Q: The target is ribosome maturation factor RimM: MLNNLKKIGKIVATHGLKGELKFKLEDNLVLIEDIQNEQLFLENTSKNLDVFEIKRSYFLNKKHIIGFEEINTIDQAQKLVNNIVYVRKDCKFIEEEFSYVGFECFYKDNFYGKVIEEMFNGAHDLIKVENNDKEIWIPCVDFYVEKIEEENKKLYLKEVEVLN

The starting minibinder is: MKFSLHPATPTPNPDGSLTVRVKIEGEEVSVLLPPEDIKERKVEFNVPLKDGRVAVLQVRMKPLNRVRVRVGEPQKLPN

Predicted structure:
């Protein structure tokens, strides 16, 4: 049962006085359908999991606002702040966001390695490229990236000798 | 409502903002993302269309000033 749930985000703040909440989706996920009338499972700091029915879901001032059928006051809502949000793994309203993980990297037309991780460090997007048990972080900027063939999952690098 | 991926054309501006053009039901819409939105990496907002309907745009920032844009079906405002 709990193995049939996946984490999709977090309740980050209250919104207004009537029980609405600000929801933040995981960085690697995207909503592809309206979640109104769906169920969310919230895990509190004591690791207890409760289910809530979504009453309203909308976007305001670039924030995702949700309201639950069970939550009607700011005092009730405040207790849910920082709870981790899960949904059933078989839900159809969430997809994984595009990622360069799994792309093959080439340098001067030779296989250089495979992307095994990506991150954003606050200033640059980076990919971690692995070849023969060696790993290197490469900033995804024009200096190091010649082109990207998304359809073929290939990434062409330049100037990577300087990263030794 | 369902969200679908739309082709989008980003253009960096000298002040650090990003202009994103996207076509919605044949109408080209241009939105300006200020630097603070670019740093958030993920923004959702409403965009008005010429016929008075409103679409929700989900914009995700990608490396090399790329973007991925999903558009919810345009809706008439209530009332």
């Amino acid at each position: 049962m709990l193995n049939n749930l996946k984490k999709i985000g977090k309740i980050v703040a209250t919104h207004g006085l009537k029980g609405e909440l600000k929801f933040k989706l995981e960085d690697n996920l995207v909503l592809i359908e309206d979640i109104q009338n769906e169920q969310l499972f919230l895990e509190n700091t004591s690791k207890n999991l409760d289910v809530f029915e979504i009453k309203r879901s909308y976007f305001l001032n670039k924030k995702h606002i949700i309201g639950f059928e069970e939550i009607n006051t700011i005092d009730q809502a405040q207790k849910l702040v920082n709870n981790i949000v899960y949904v059933r793994k078989d839900c159809k309203f969430i997809e994984e966001e595009f990622s360069y993980v799994g792309f093959e990297c080439f340098y001067k037309d030779n296989f250089y390695g495979k992307v095994i991780e990506e991150m954003f460090n606050g200033a640059h997007d980076l990919i971690k490229v692995e070849n023969n048990d060696k790993e290197i972080w490469i900033p995804c900027v024009d200096f190091y990236v010649e082109k990207i063939e998304e359809e073929n999952k290939k990434l062409y690098l330049k100037e990577v000798e300087v990263l030794n | 409502m369902k969200f679908s991926l739309h082709p989008a054309t980003p253009t960096p501006n000298p002040d650090g903002s990003l202009t994103v053009r996207v076509k919605i039901e044949g109408e080209e819409v241009s939105v300006l993302l200020p630097p603070e939105d670019i740093k958030e990496r993920k923004v959702e907002f409403n965009v008005p269309l010429k016929d008075g309907r409103v679409a929700v745009l989900q914009v995700r920032m990608k490396p090399l000033n790329r973007v991925r844009v999903r558009v919810g079906e345009p809706q008439k405002l209530p009332n």

Every structure and binding effect discussed here is computed rather than measured.

In the first trial, what do the binder mutations Q58V and K62S do?

A: Predicted affinity falls. In the parent sequence, these strand residues hydrogen-bond to the target backbone at L31 and F98, respectively. Valine cannot make such a side-chain bond and serine may be too short, though the variant has no reliable pose to confirm this.

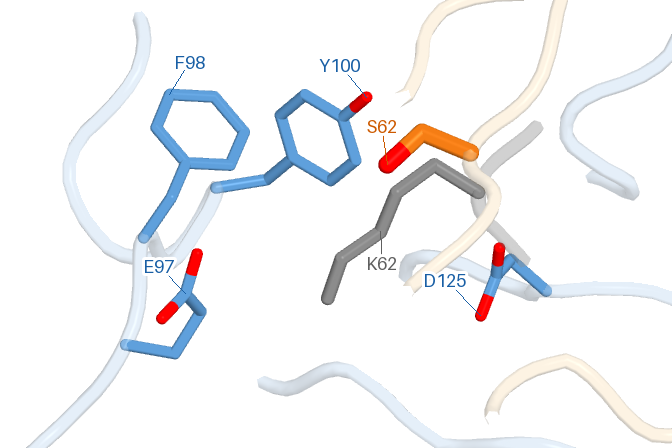
K62S near target E97, F98 and Y100, with the old side chain gray, the new one orange and target residues blue. Here and below, any dashes link polar atoms that lie close in one sampled model; only those that persist from model to model count as bonds in the text.

Q: What about E44F with Q58R?

A: Predicted affinity rises sharply, and both enter the parent sequence. E44 touched target F59; F44 also lies against target K62, K63 and H64, with a backbone hydrogen bond to K62. On the next strand, R58 trades the bond to target L31 for packing on V30 and a salt bridge with E97. Broader aromatic packing and charge pairing could each contribute.

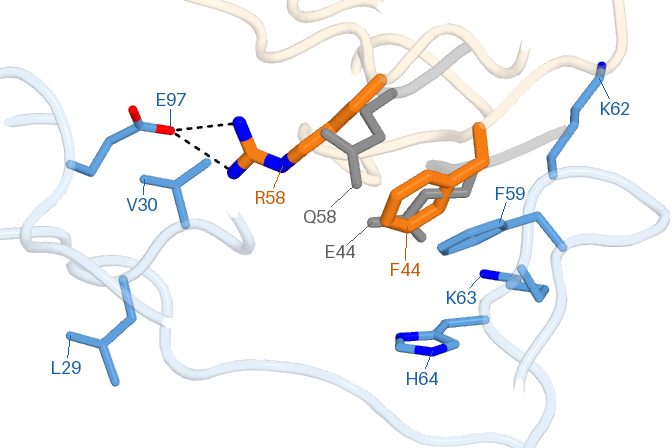
E44F and Q58R with target V30, F59, K62, H64 and E97.

Q: And F44D with F45Q?

A: Predicted affinity falls steeply, and the binder cannot be placed with confidence. Both rings rested against target K62, so polar replacements probably sacrifice packing along the lysine's hydrocarbon stem.

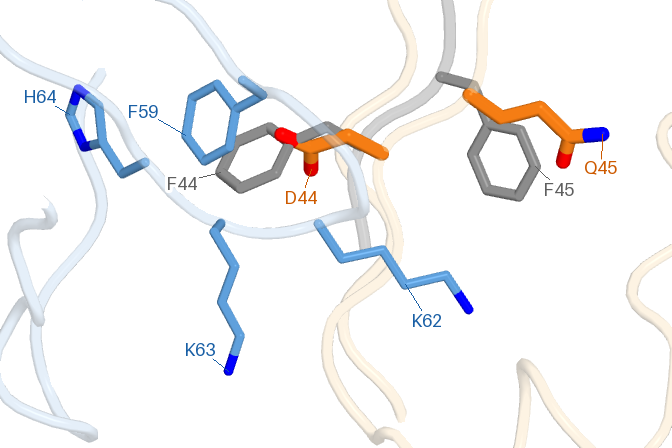
F44D and F45Q beside target F59, K62, K63 and H64.

Q: How does L64Y fare?

A: It brings a large fall in predicted affinity. This loop leucine nestles among target V141, D142, V145 and I148. Tyrosine may be too bulky for that mostly hydrophobic patch, but no dependable pose emerges.

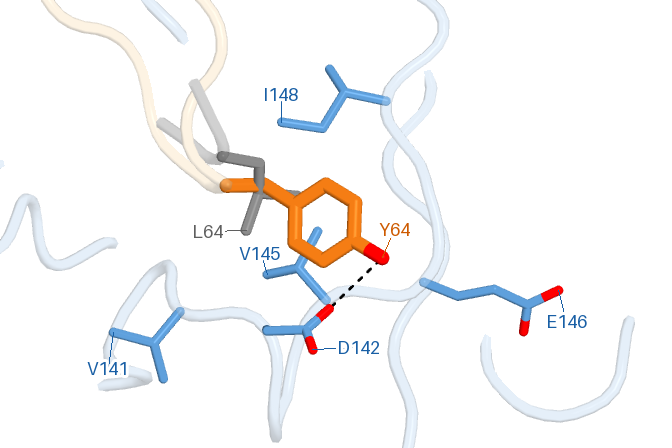
L64Y near target V141, D142, V145 and I148.

Q: And L64I?

A: Predicted affinity again falls sharply, leaving the pose uncertain. Isoleucine matches leucine's size but branches closer to the backbone, suggesting that the patch is sensitive to shape as well as hydrophobicity.

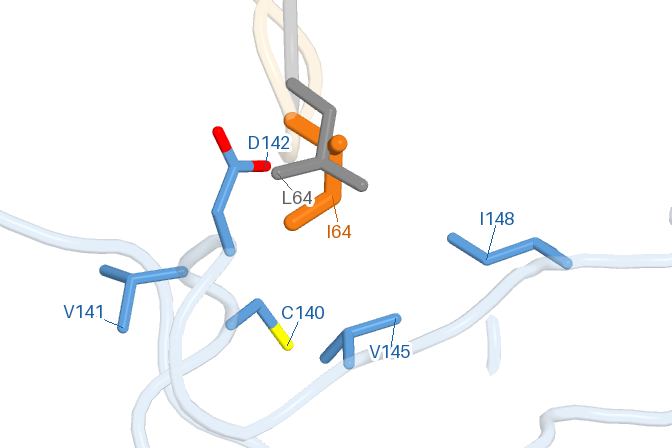
L64I near target C140, V141, V145 and I148.

Q: What happens with V43S and V56P?

A: The pair lowers predicted affinity greatly, with no trustworthy pose. These strand valines contacted target K62 and F59, respectively. Serine offers less nonpolar surface and proline can disrupt a strand, so either could be responsible.

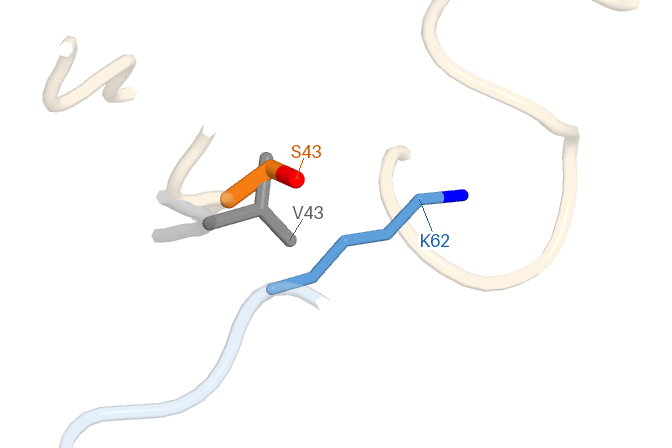
V43S beside target K62, overlaid on the parent's pose.

Q: What about F44P with R66K?

A: Predicted affinity falls a long way, and the binding geometry is unresolved. Proline lacks both F44's ring and the backbone NH used in strand pairing. Lysine keeps R66's charge but may not reproduce its salt bridge to target E150.

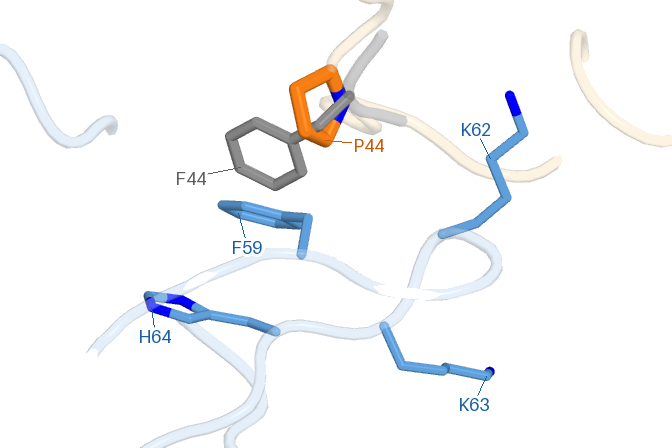
F44P with target F59, K62, K63 and H64.

Q: What does R41V do?

A: It lowers predicted affinity. The loop arginine formed salt bridges with target D27 and D125 and leaned on F120; valine only touches D27. The binder shifts and picks up other contacts, which apparently do not compensate.

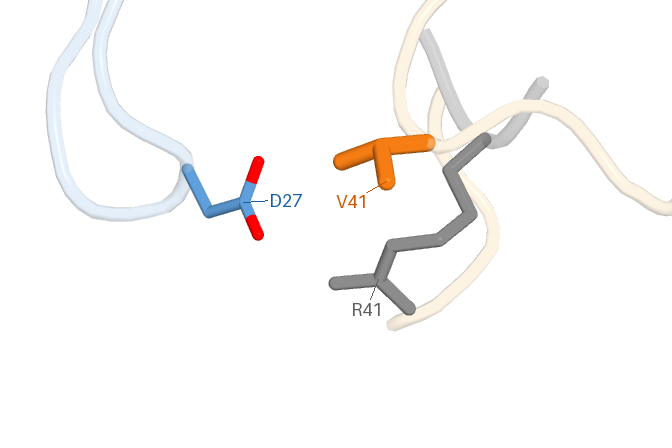
R41V near target D27, with the parent overlaid on the new pose.

Q: How about F3L?

A: Predicted affinity falls markedly. F3, on the first strand, packed against target L31, I32, E33 and F59 and shared a backbone hydrogen bond with I32. Leucine may be unable to span that surface, though its placement is uncertain.

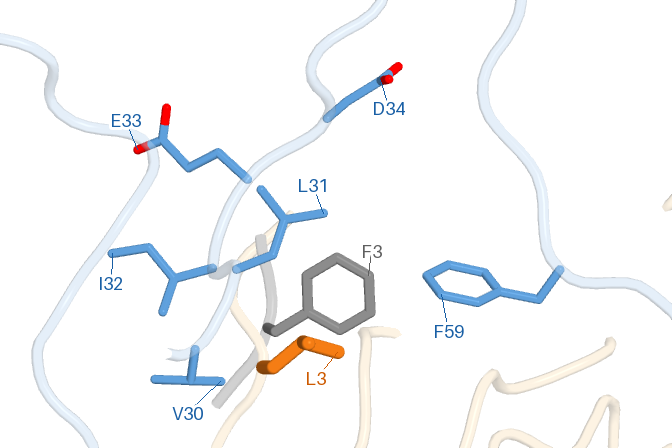
F3L among target L31, I32, E33 and F59.

Q: And V43E with R60Y?

A: There is a large fall in predicted affinity, and no convincing pose. Tyrosine cannot replace the salt bridges from strand residue R60 to target D27 and E97, while glutamate puts a charge where valine packed against target K62. Their effects cannot be separated.

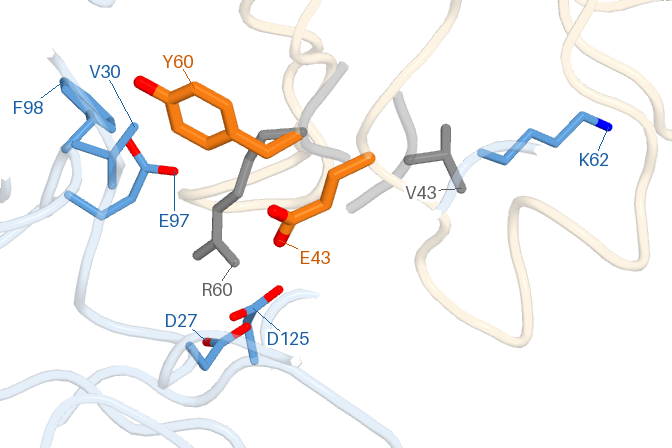
R60Y and V43E near target D27, K62 and E97, overlaid on the parent's pose.

Q: What comes of F3K with E40Y?

A: Predicted affinity falls heavily. The mutations remove F3's ring and the helix charge that paired E40 with target K24 and K63. Either loss could matter, and the new contacts cannot be modelled reliably.

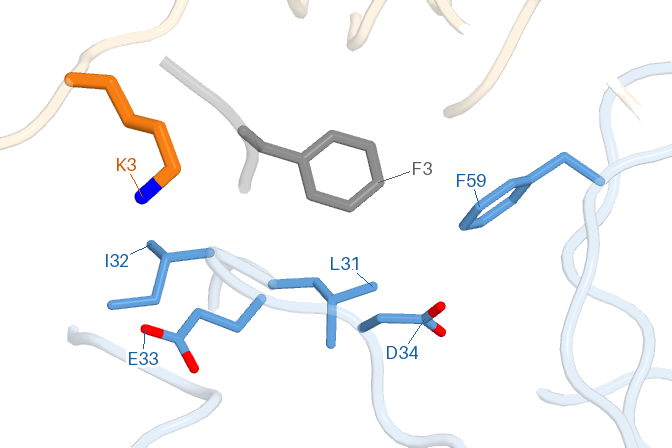
F3K near target L31, I32 and F59, overlaid on the parent's pose.

Q: What about V43E with L64K?

A: Predicted affinity falls far below the parent's, and the binder docks differently. E43 has no lasting target contact, while K64 merely grazes target F120. A charge probably suits leucine's hydrophobic site poorly, though V43E may share the blame.

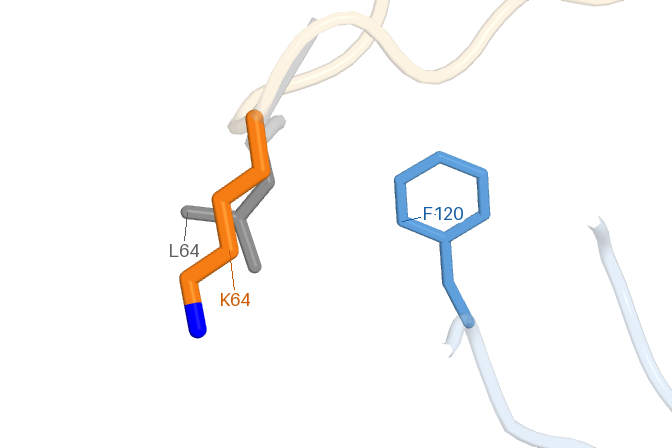
L64K near target F120, with the parent overlaid on the new pose.

Q: And D37S with L64F?

A: Together they cut predicted affinity substantially. F64 still reaches the target patch around V141, V145 and I148, but serine loses the salt bridge from helix residue D37 to target K62. The binder's N-terminus also loses contacts with target I32, E33 and D34, so occupying the patch seems insufficient.

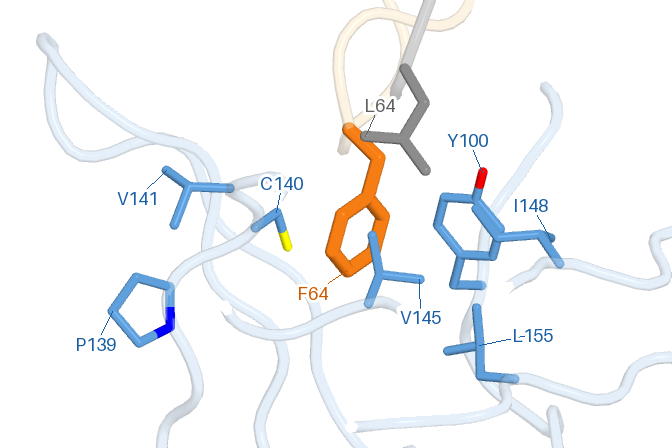
L64F among target Y100, C140, V141, V145 and I148.

Q: How do R41Y and R60H fare?

A: Predicted affinity falls sharply. Their salt bridges to target D27, D125 and E97 disappear, and in a different pose Y41 lies against target L31, I32 and E33 while H60 just brushes E95. The arginines may help orient the binder on this acidic surface.

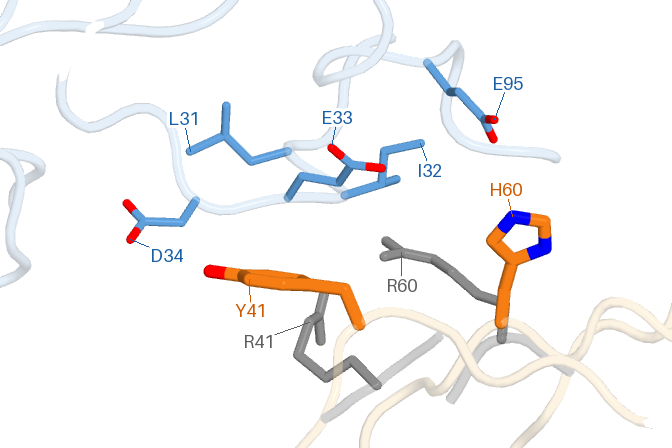
R41Y and R60H near target L31, I32, E33 and E95, with the parent overlaid on the new pose.

Q: What does K62M in the binder do?

A: Predicted affinity rises, and M62 joins the parent sequence. Methionine gives up lysine's salt bridge to target E150 but packs against Y100 as well as F98, while binder R68 takes up pairing with E150. A flexible nonpolar chain plausibly suits these aromatic neighbours.

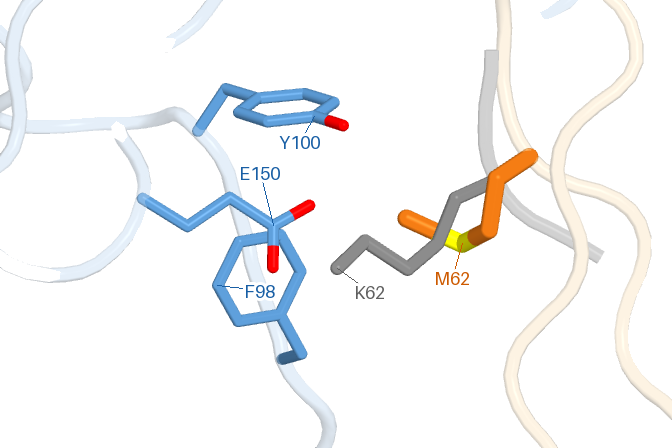
K62M with target F98, Y100 and E150.

Q: And M1K?

A: A steep fall in predicted affinity follows. M1 shared a backbone hydrogen bond with target D34, whereas K1 rests against target I32 and E33. Lysine has the same backbone, so the contacts do not fully explain so large an effect.

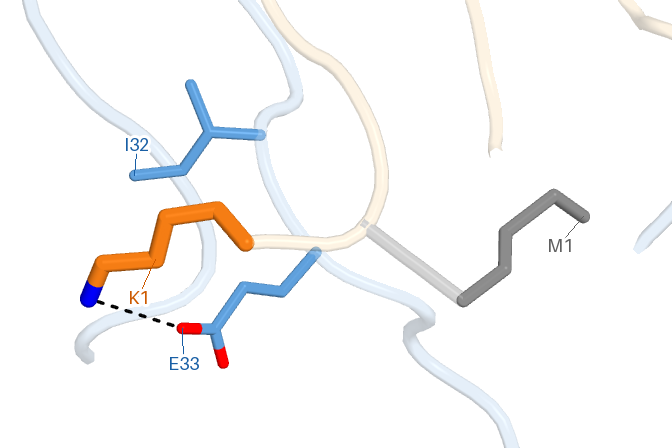
M1K near target I32 and E33, with the parent overlaid on the new pose.

Q: What about P63N with L64I?

A: Predicted affinity falls greatly, without a well-defined pose. P63 sat against target Y100, D125 and C140, and its rigid ring may position the following loop. L64I was already damaging alone, so the cost of P63N is unclear.

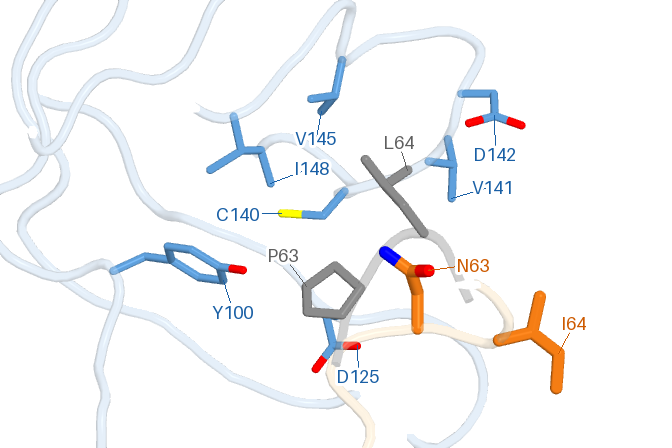
P63N and L64I near target Y100, D125, C140 and V145, overlaid on the parent's pose.

Q: And K42R with R58Q?

A: Predicted affinity rises, and both are kept. On its strand, R42 exchanges lysine's salt bridges to target D27 and E97 for packing on L25 and hydrogen bonds to the backbone of E26 and L29. The restored Q58 gives up its bridge to target E97 and bonds to the L31 backbone again. Gripping exposed backbone may be worth more here than extra charge pairs, but neither mutation is tested alone.

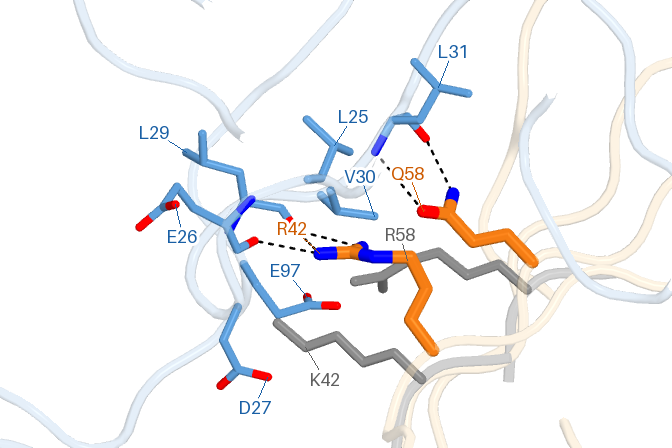
K42R and R58Q with target L25, E26, L29, L31 and E97.

Q: Which design ranks highest overall?

A: The one carrying K42R, E44F and K62M, with a confidently modelled interface and predicted affinity far above the start: MKFSLHPATPTPNPDGSLTVRVKIEGEEVSVLLPPEDIKERRVFFNVPLKDGRVAVLQVRMMPLNRVRVRVGEPQKLPN

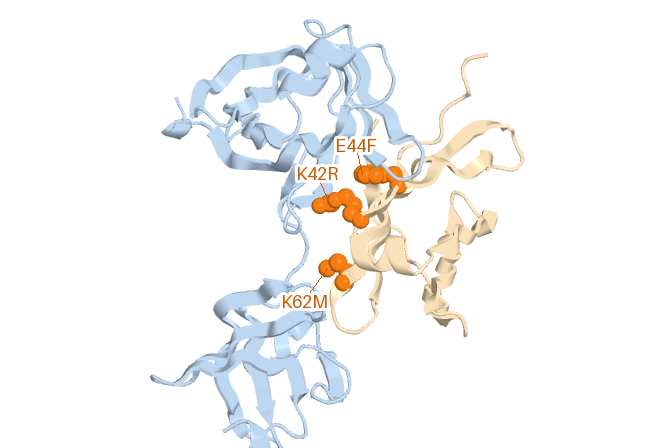
The final complex, with the target pale blue, the binder pale orange and side chains that differ from the start as orange spheres.

Q: What does this target want from a binder?

A: The predictions favor phenylalanines at binder positions 3 and 44, both packing around target F59 and pairing with the target backbone. They also favor M62 beside target F98, followed by P63 and specifically leucine at 64 for the patch around target V141, V145 and I148.

Among polar contacts, they favor arginines at 41 and 60 facing target D27, D125 and E97, acidic residues at 37 and 40 facing target lysines, and R42 with Q58 bonding to target backbone.

They disfavor lysine at position 1, shrinking F3, reshaping L64 and removing R41's charge. Prolines or polar replacements at the hydrophobic strand positions 43, 44, 45 and 56 also look risky, although that evidence comes only from paired mutations.